A tryptophan on a helix, with a phenylalanine one turn away, marks the site considered here on a DUF1257 domain-containing protein from an unclassified Nostoc. The binder is a minibinder of 78 residues. All structures and outcomes described here are computational predictions, and none has been measured experimentally.

Target sequence: MSHFSQIAVKFKDQSCLVEALQRLGFYPQIHHKPVNLYGYQGDKREQVAHIVVPRNQISYDSNDLGFYWNGFEYECLISEFDQRWGQAARDKGLGSQFVPKLQEQY

Starting binder: HRTPKELIKEYKKTIKAVYKEVEKRAPKNAPEAKEALKHKYDVVARRIRENKDPEEREAILKEGLKRLENFLEDVLAD

This is the structural model for those sequences.
């Protein structure tokens, strides 16, 4: 449940993705070299990302939200907890409509 | 004001009741719900233990209990 899912997204432009995230109320960090994501306990996870929304911007029970550049496009790294039954689905829109809404802003 | 131990005990009692409802009414979701409930317990218990203001501890429990109601609704609607 606290595992990160890797969701294919059609985002290729870093600035557009960052701007879209900002319009949804997030303040992403941009990393030239990918950095590890952190779980809700402050634990370092194996997954890495180039764009990170730290969990303290999401909810007190959240994991990090990340976007990894695979050489061709960004992949969204989001925990199943935050998408389904965590508080972020209700409070920050990280549920099933998150990727569609992010695409609209992109 | 209740002590942190008393507040955490009430939260855990409610989590157990919520899990029993999930097992009864949405058994296909029970394994994932159990993991999600452990996640919720760890967070709320930690917040209560770390907070030194008795009124804020009570507020953390109240919010946590309401969010367990929301969780149950979401699990049953799945």
């Amino acid at each position: 449940m606290s595992h990160f899912s890797q969701i294919a997204v059609k985002f290729k432009d870093q600035s557009c993705l960052v701007e879209a995230l900002q319009r949804l109320g997030f303040y992403p960090q941009i990393h030239h070299k990918p950095v590890n994501l952190y779980g809700y306990q402050g634990d370092k996870r194996e997954q890495v990302a180039h764009i990170v929304v730290p969990r303290n911007q999401i909810s007190y029970d959240s994991n990090d939200l990340g976007f990894y550049w695979n050489g061709f496009e960004y992949e969204c790294l989001i925990s199943e907890f935050d998408q389904r039954w965590g508080q972020a689905a209700r409070d920050k829109g990280l549920g099933s409509q998150f990727v569609p809404k992010l695409q609209e802003q992109y | 004001h209740r002590t942190p131990k008393e507040l955490i005990k009430e939260y855990k009692k409610t989590i157990k009741a919520v899990y029993k409802e999930v097992e009864k009414r949405a058994p296909k979701n029970a394994p994932e719900a159990k993991e999600a409930l452990k996640h919720k317990y760890d967070v709320v218990a930690r917040r209560i233990r770390e907070n030194k203001d008795p009124e804020e501890r009570e507020a953390i429990l109240k919010e946590g209990l309401k969010r367990l109601e929301n969780f149950l609704e979401d699990v049953l609607a799945d």

The binder's second and third helices face the target's Phe81 and Trp85, the charged Glu80, Arg84 and Arg90, and loops bearing Met1, Tyr40, Tyr60 and Asp61. Every mutation is in the binder. Each mutant is compared with the baseline, the best design up to that point.

What does Lys40Met do in the second helix?

Result: The modelled interface improves greatly, and this mutant becomes the baseline. Lysine lay against the target's Phe81 and hydrogen-bonded to the Trp85 backbone. Methionine keeps only the Phe81 contact, while the binder's Asn70 gains a hydrogen bond to the target's Gln87. An uncharged, flexible chain probably suits this aromatic surface better.

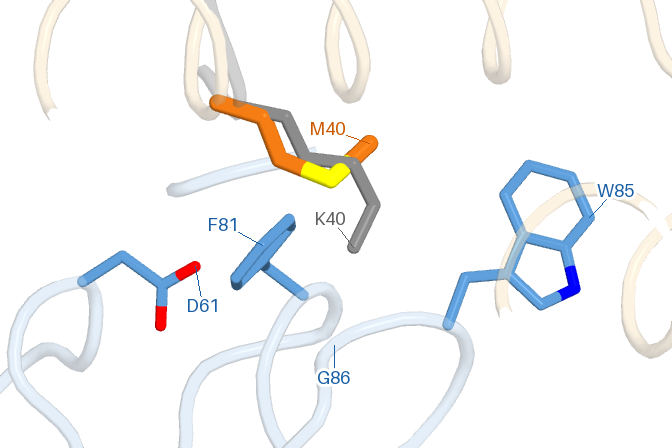
Lys40Met near the target's Phe81 and Trp85, with the old side chain gray, the new one orange and target residues blue. Only one of the repeated predictions is pictured each time, with dashes for its possible hydrogen bonds; the description keeps to bonds found in a majority of the models.

How does His39Tyr fare next door?

Result: It is predicted to be strongly deleterious. Histidine touched the target's Tyr40 and Phe81 and hydrogen-bonded to the Asp61 backbone. The mutant cannot be placed reliably on the target, perhaps because the larger ring neither fits nor reproduces that bond.

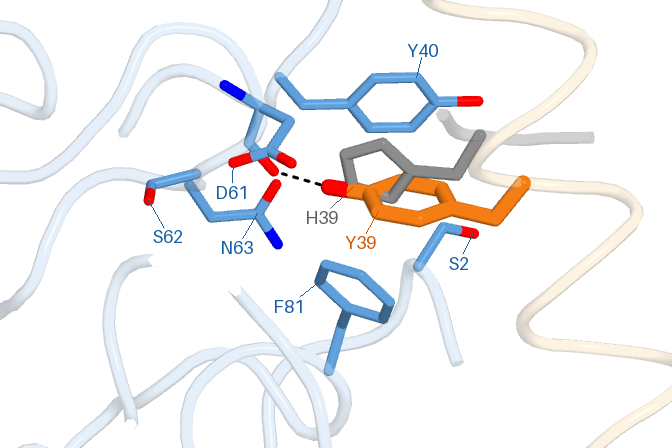
His39Tyr among the target's Tyr40, Asp61 and Phe81.

What follows from Asn29Ser, early in the same helix?

Result: The modelled interface deteriorates sharply. Asparagine rested against the target's Trp85, whereas serine makes no lasting contact, possibly because it is too short. Hydrogen bonds from the binder's third helix to the target's Ser59 and Gln87 also disappear.

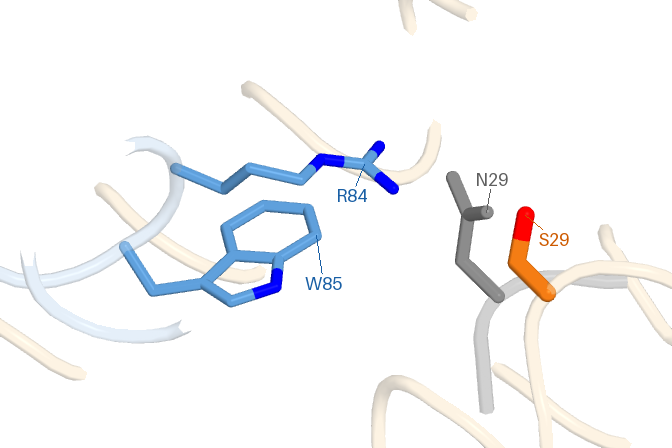
Asn29Ser beside the target's Arg84 and Trp85.

What happens with Phe71Tyr and Glu73Trp in the third helix?

Result: The pair is expected to reduce affinity substantially. Tyrosine still meets the target's Trp85, but tryptophan forfeits the glutamate's salt bridge to Arg90 and finds no stable partner. Either the added hydroxyl or the lost charge could be responsible.

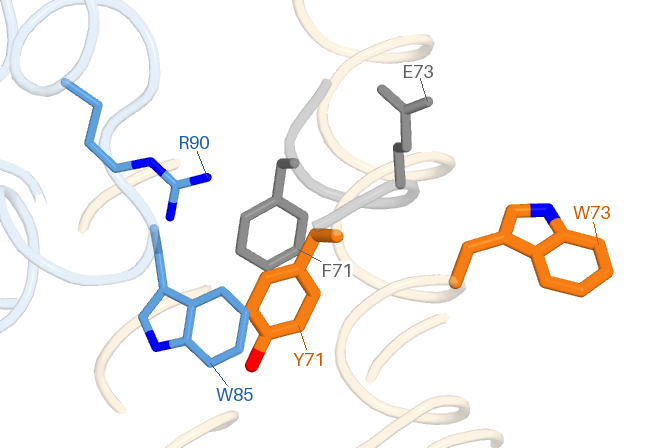
Phe71Tyr and Glu73Trp with the target's Trp85 and Arg90.

What is the effect of Ala33Thr with Glu63Val?

Result: The combination is predicted to be deleterious. Alanine only grazed the target's Trp85, while glutamate lay against Tyr60, and neither replacement holds a contact. Both are branched near the backbone, which helices tend to disfavor, but their effects cannot be separated.

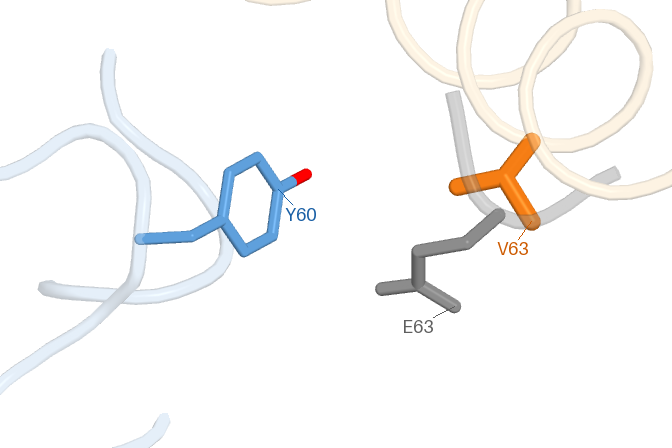
Glu63Val beside the target's Tyr60.

How does the binder respond to Asn70Gly with Phe71Tyr?

Result: A large deterioration is predicted, and the model finds no dependable binding arrangement. Asparagine hydrogen-bonded to the target's Gln87 and touched Arg90, while phenylalanine met Trp85. Glycine removes a side chain and may loosen the helix, though the tyrosine could also be the cause.

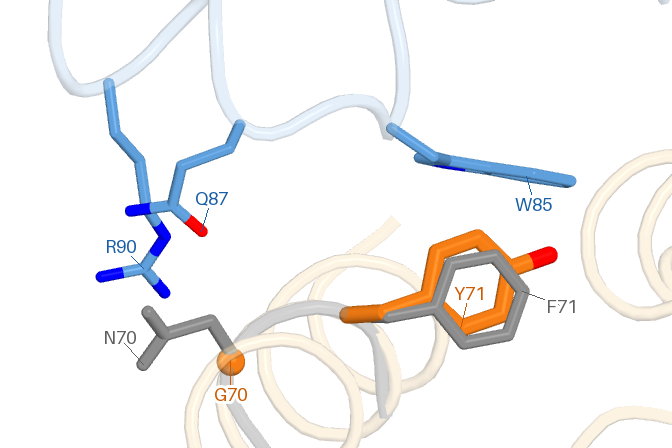
Asn70Gly and Phe71Tyr, overlaid on the earlier design's pose, with the target's Trp85, Gln87 and Arg90.

What comes of Val43Lys with Asp74Glu?

Result: Together they are predicted to be strongly deleterious, again leaving the binder's placement uncertain. Valine nestled among the target's Tyr40, Tyr60 and Asp61, and aspartate paired with Arg90. A long, charged lysine may fit poorly between the rings, and the longer acid may alter the salt bridge.

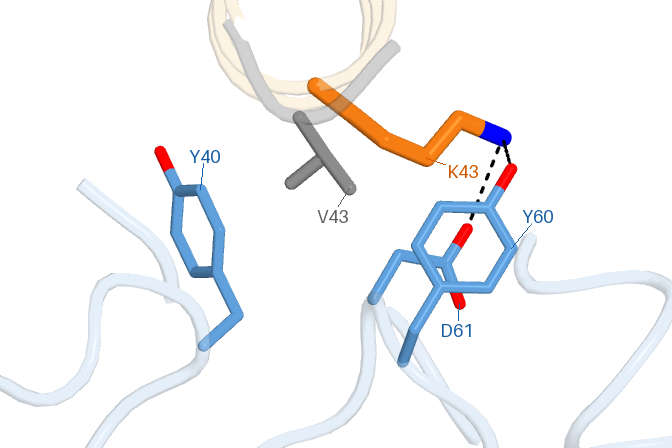
Val43Lys among the target's Tyr40, Tyr60 and Asp61.

And Val43Ala with Asp78Asn?

Result: The modelled interface deteriorates greatly. Alanine still reaches the target's Tyr60 and Asp61 but loses Tyr40. Near the binder's end, asparagine gives up the salt bridge to the target's Arg84 and only brushes Trp85. Both losses may contribute.

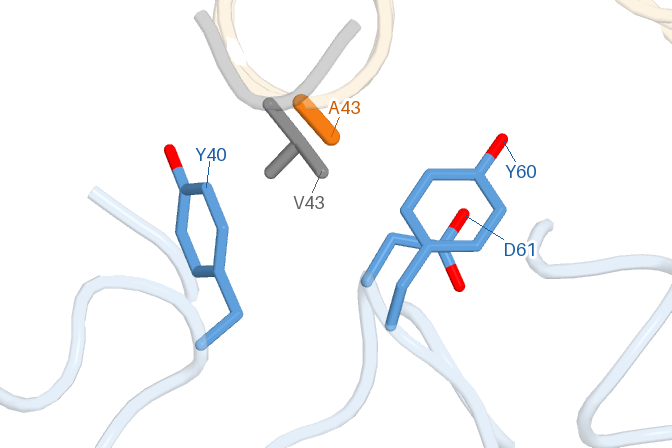
Val43Ala with the target's Tyr40, Tyr60 and Asp61.

What does Glu63Gln do by itself?

Result: It is expected to reduce affinity markedly. Glutamine has nearly the shape of glutamate, yet contact with the target's Tyr60 fades, and the binder's Glu73 loses its salt bridge to the target's Arg90. The negative charge may help position this helix.

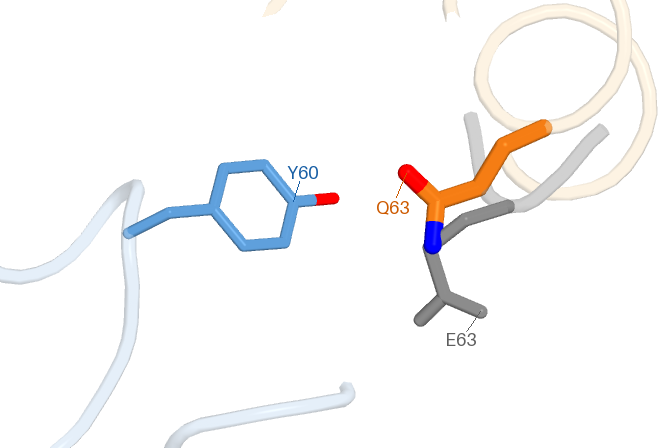
Glu63Gln beside the target's Tyr60.

How does Val43Thr compare with the baseline?

Result: The mutation is predicted to be strongly deleterious. Threonine touches the same target residues as valine, Tyr40, Tyr60 and Asp61, so these contacts do not explain the result. A hydroxyl in place of a methyl may be costly to bury. Taken with the lysine and alanine mutants, this suggests a need for a nonpolar side chain of valine's size.

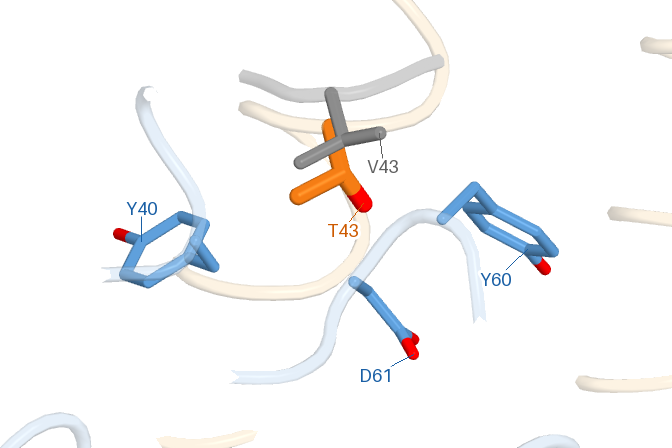
Val43Thr among the target's Tyr40, Tyr60 and Asp61.

What happens when Glu35Arg reverses a charge on the second helix?

Result: The modelled interface deteriorates. Glutamate touched the target's Met1 and hydrogen-bonded to its backbone, whereas arginine meets His3 and forms a salt bridge with Glu80. The new pairing apparently does not repay the loss of Met1 and of more distant contacts, including the binder's Glu63 with the target's Tyr60.

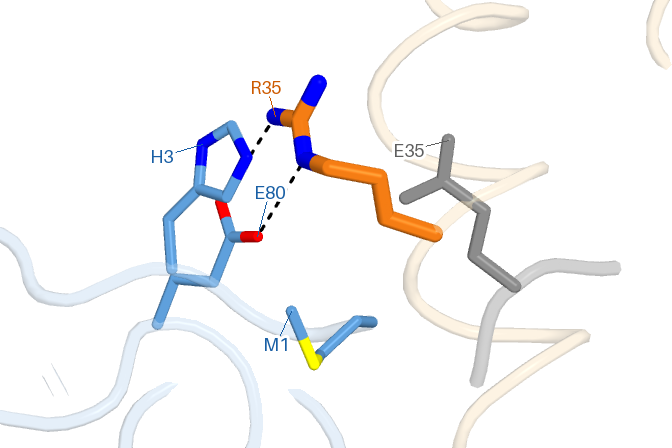
Glu35Arg near the target's Met1, His3 and Glu80.

What about Glu32Arg with Asp42Ile?

Result: These mutations are expected to enhance affinity, and both join the baseline. Glutamate paired with the target's Arg84 but sat close to the like-charged Glu80. Arginine reverses this, pairing with Glu80 near Arg84 while keeping contact with Trp85. Isoleucine rests against the target's Gln41, which aspartate hardly reached. The gain could come from either the switched salt bridge or the added nonpolar contact.

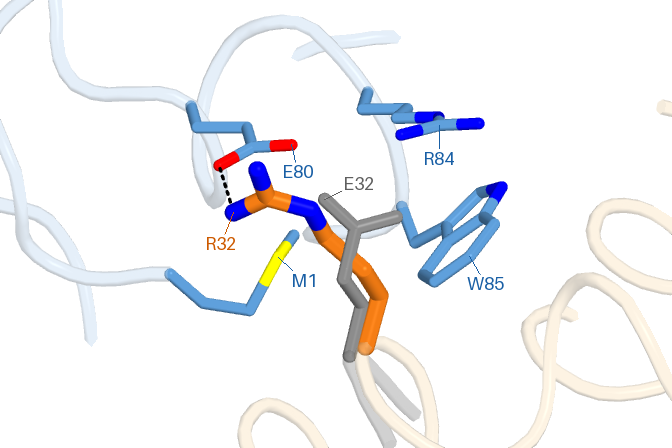
Glu32Arg with the target's Met1, Glu80, Arg84 and Trp85.

What does Phe71Tyr do on its own?

Result: The modelled interface deteriorates severely. The ring still meets the target's Trp85, but the binder shifts, and its Asn29 and Arg32 lose that tryptophan. The hydroxyl seems hard to accommodate, which may also account for some of the decline in the earlier mutants containing it.

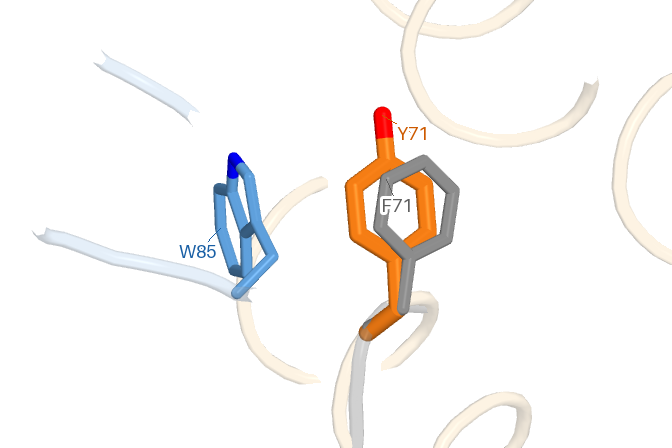
Phe71Tyr beside the target's Trp85, with the old binder overlaid on the new pose.

How do Val44Thr and Glu63Lys fare together?

Result: They are predicted to be deleterious. Threonine loses valine's faint contact with the target's Tyr60, and lysine only skims that ring where glutamate lay against it. This fits a preference for an acid at binder position 63, although the threonine may share the cost.

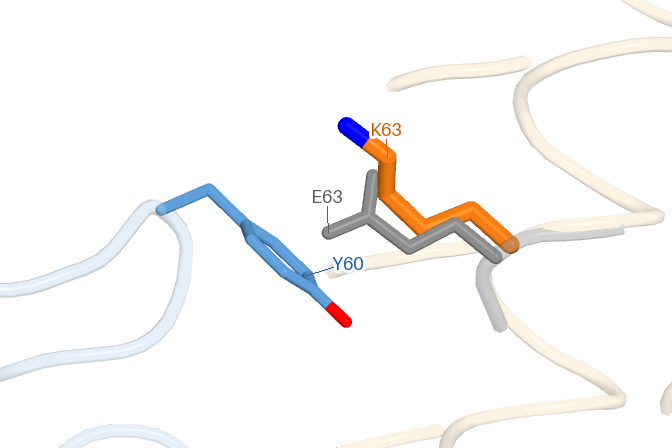
Glu63Lys beside the target's Tyr60.

What changes with Ala33Phe and Asn70Trp?

Result: The pair is predicted to be about neutral, so the baseline stands. Phenylalanine makes fuller contact with the target's Trp85 than alanine did. Tryptophan still touches Arg90 but lacks the hydrogen bonds that position 70 made to Gln87 and Arg90. Added packing and lost polar bonds may roughly cancel.

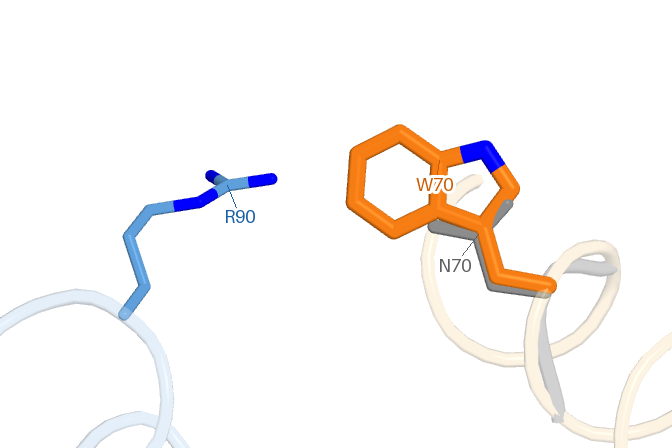
Asn70Trp beside the target's Arg90, with the old binder overlaid on the new pose.

What is the outcome of Glu63Asp with Asp78Phe?

Result: The combination is predicted to be beneficial and becomes the baseline. The shorter acid at position 63 keeps its charge and hydrogen-bonds to the target's Tyr60. Phenylalanine gives up the salt bridge to the target's Arg84 and lies against both Arg84 and Trp85, surfaces that can suit an aromatic ring. Neither mutation is tried alone, so the credit belongs to the pair.

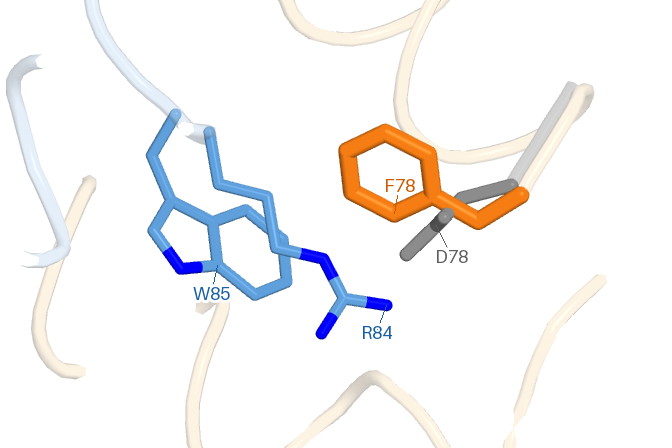
Asp78Phe with the target's Arg84 and Trp85.

What follows from Arg32Tyr with Asn70Glu?

Result: A large reduction in affinity is expected. Tyrosine loses the salt bridge to the target's Glu80 and only brushes Met1 and Trp85. Glutamate loses the hydrogen bond to Gln87 and, despite its opposite charge, scarcely reaches Arg90. Either set of losses could explain the decline.

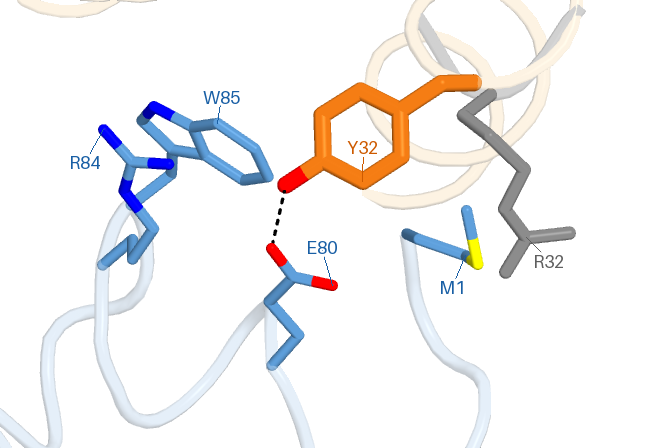
Arg32Tyr near the target's Met1, Glu80, Arg84 and Trp85, with the old binder overlaid on the new pose.

How does Arg32Ile with Val44Trp perform?

Result: The modelled interface deteriorates greatly. Isoleucine keeps the target's Trp85 but loses Glu80 and Met1, and the binder's Ala36 and His39 also lose Met1. Tryptophan meets the target's Tyr60 more fully than valine did, but apparently does not compensate, and its bulk may carry a cost of its own.

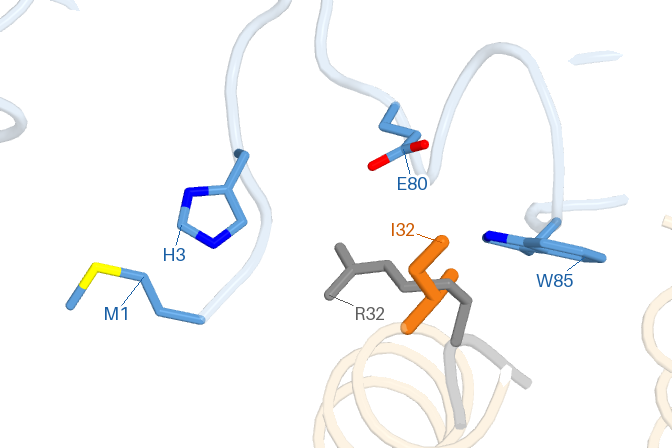
Arg32Ile with the target's Met1, His3, Glu80 and Trp85.

The best design overall carries Glu32Arg, Lys40Met, Asp42Ile, Glu63Asp and Asp78Phe. Its interface is modelled with confidence and is predicted to be far better than that of the starting binder.

Final binder: HRTPKELIKEYKKTIKAVYKEVEKRAPKNAPRAKEALKHMYIVVARRIRENKDPEEREAILKDGLKRLENFLEDVLAF

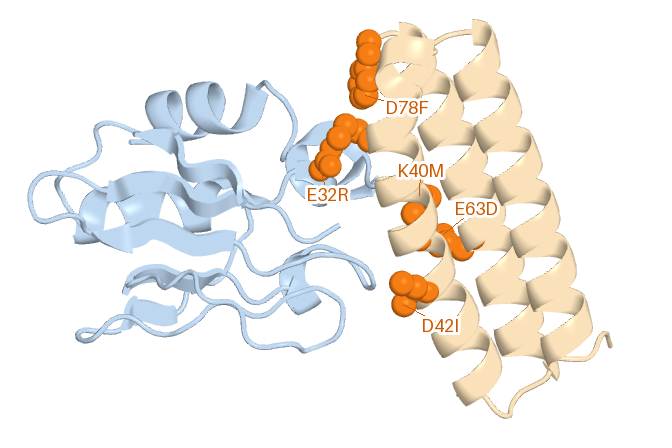
The final complex, with the target pale blue, the binder pale orange and the side chains that differ from the start as orange spheres.

The predictions favor a binder that covers the target's Phe81 and Trp85 with nonpolar side chains, here Ala36, Met40, Phe71, Val75 and Phe78. Beside the target's Tyr40, Tyr60 and Asp61, they favor a compact valine at position 43 and a histidine at 39 that can bond to the target's backbone.

Around this core, the favored design has specific polar partners: Arg32 for the target's Glu80, an acid at 63 for Tyr60, Arg67 for Ser59, Tyr60 and Asp61, Asn70 for Gln87, and Glu73 and Asp74 for Arg90. Support for Arg32, Ile42, Asp63 and Phe78 comes only from paired mutations.

The predictions argue against a hydroxyl at binder position 43 or 71, tyrosine at 39, serine at 29, arginine at 35 and loss of the charge at 63. They favor the right size and polarity at each position over simply adding a salt bridge or a larger ring.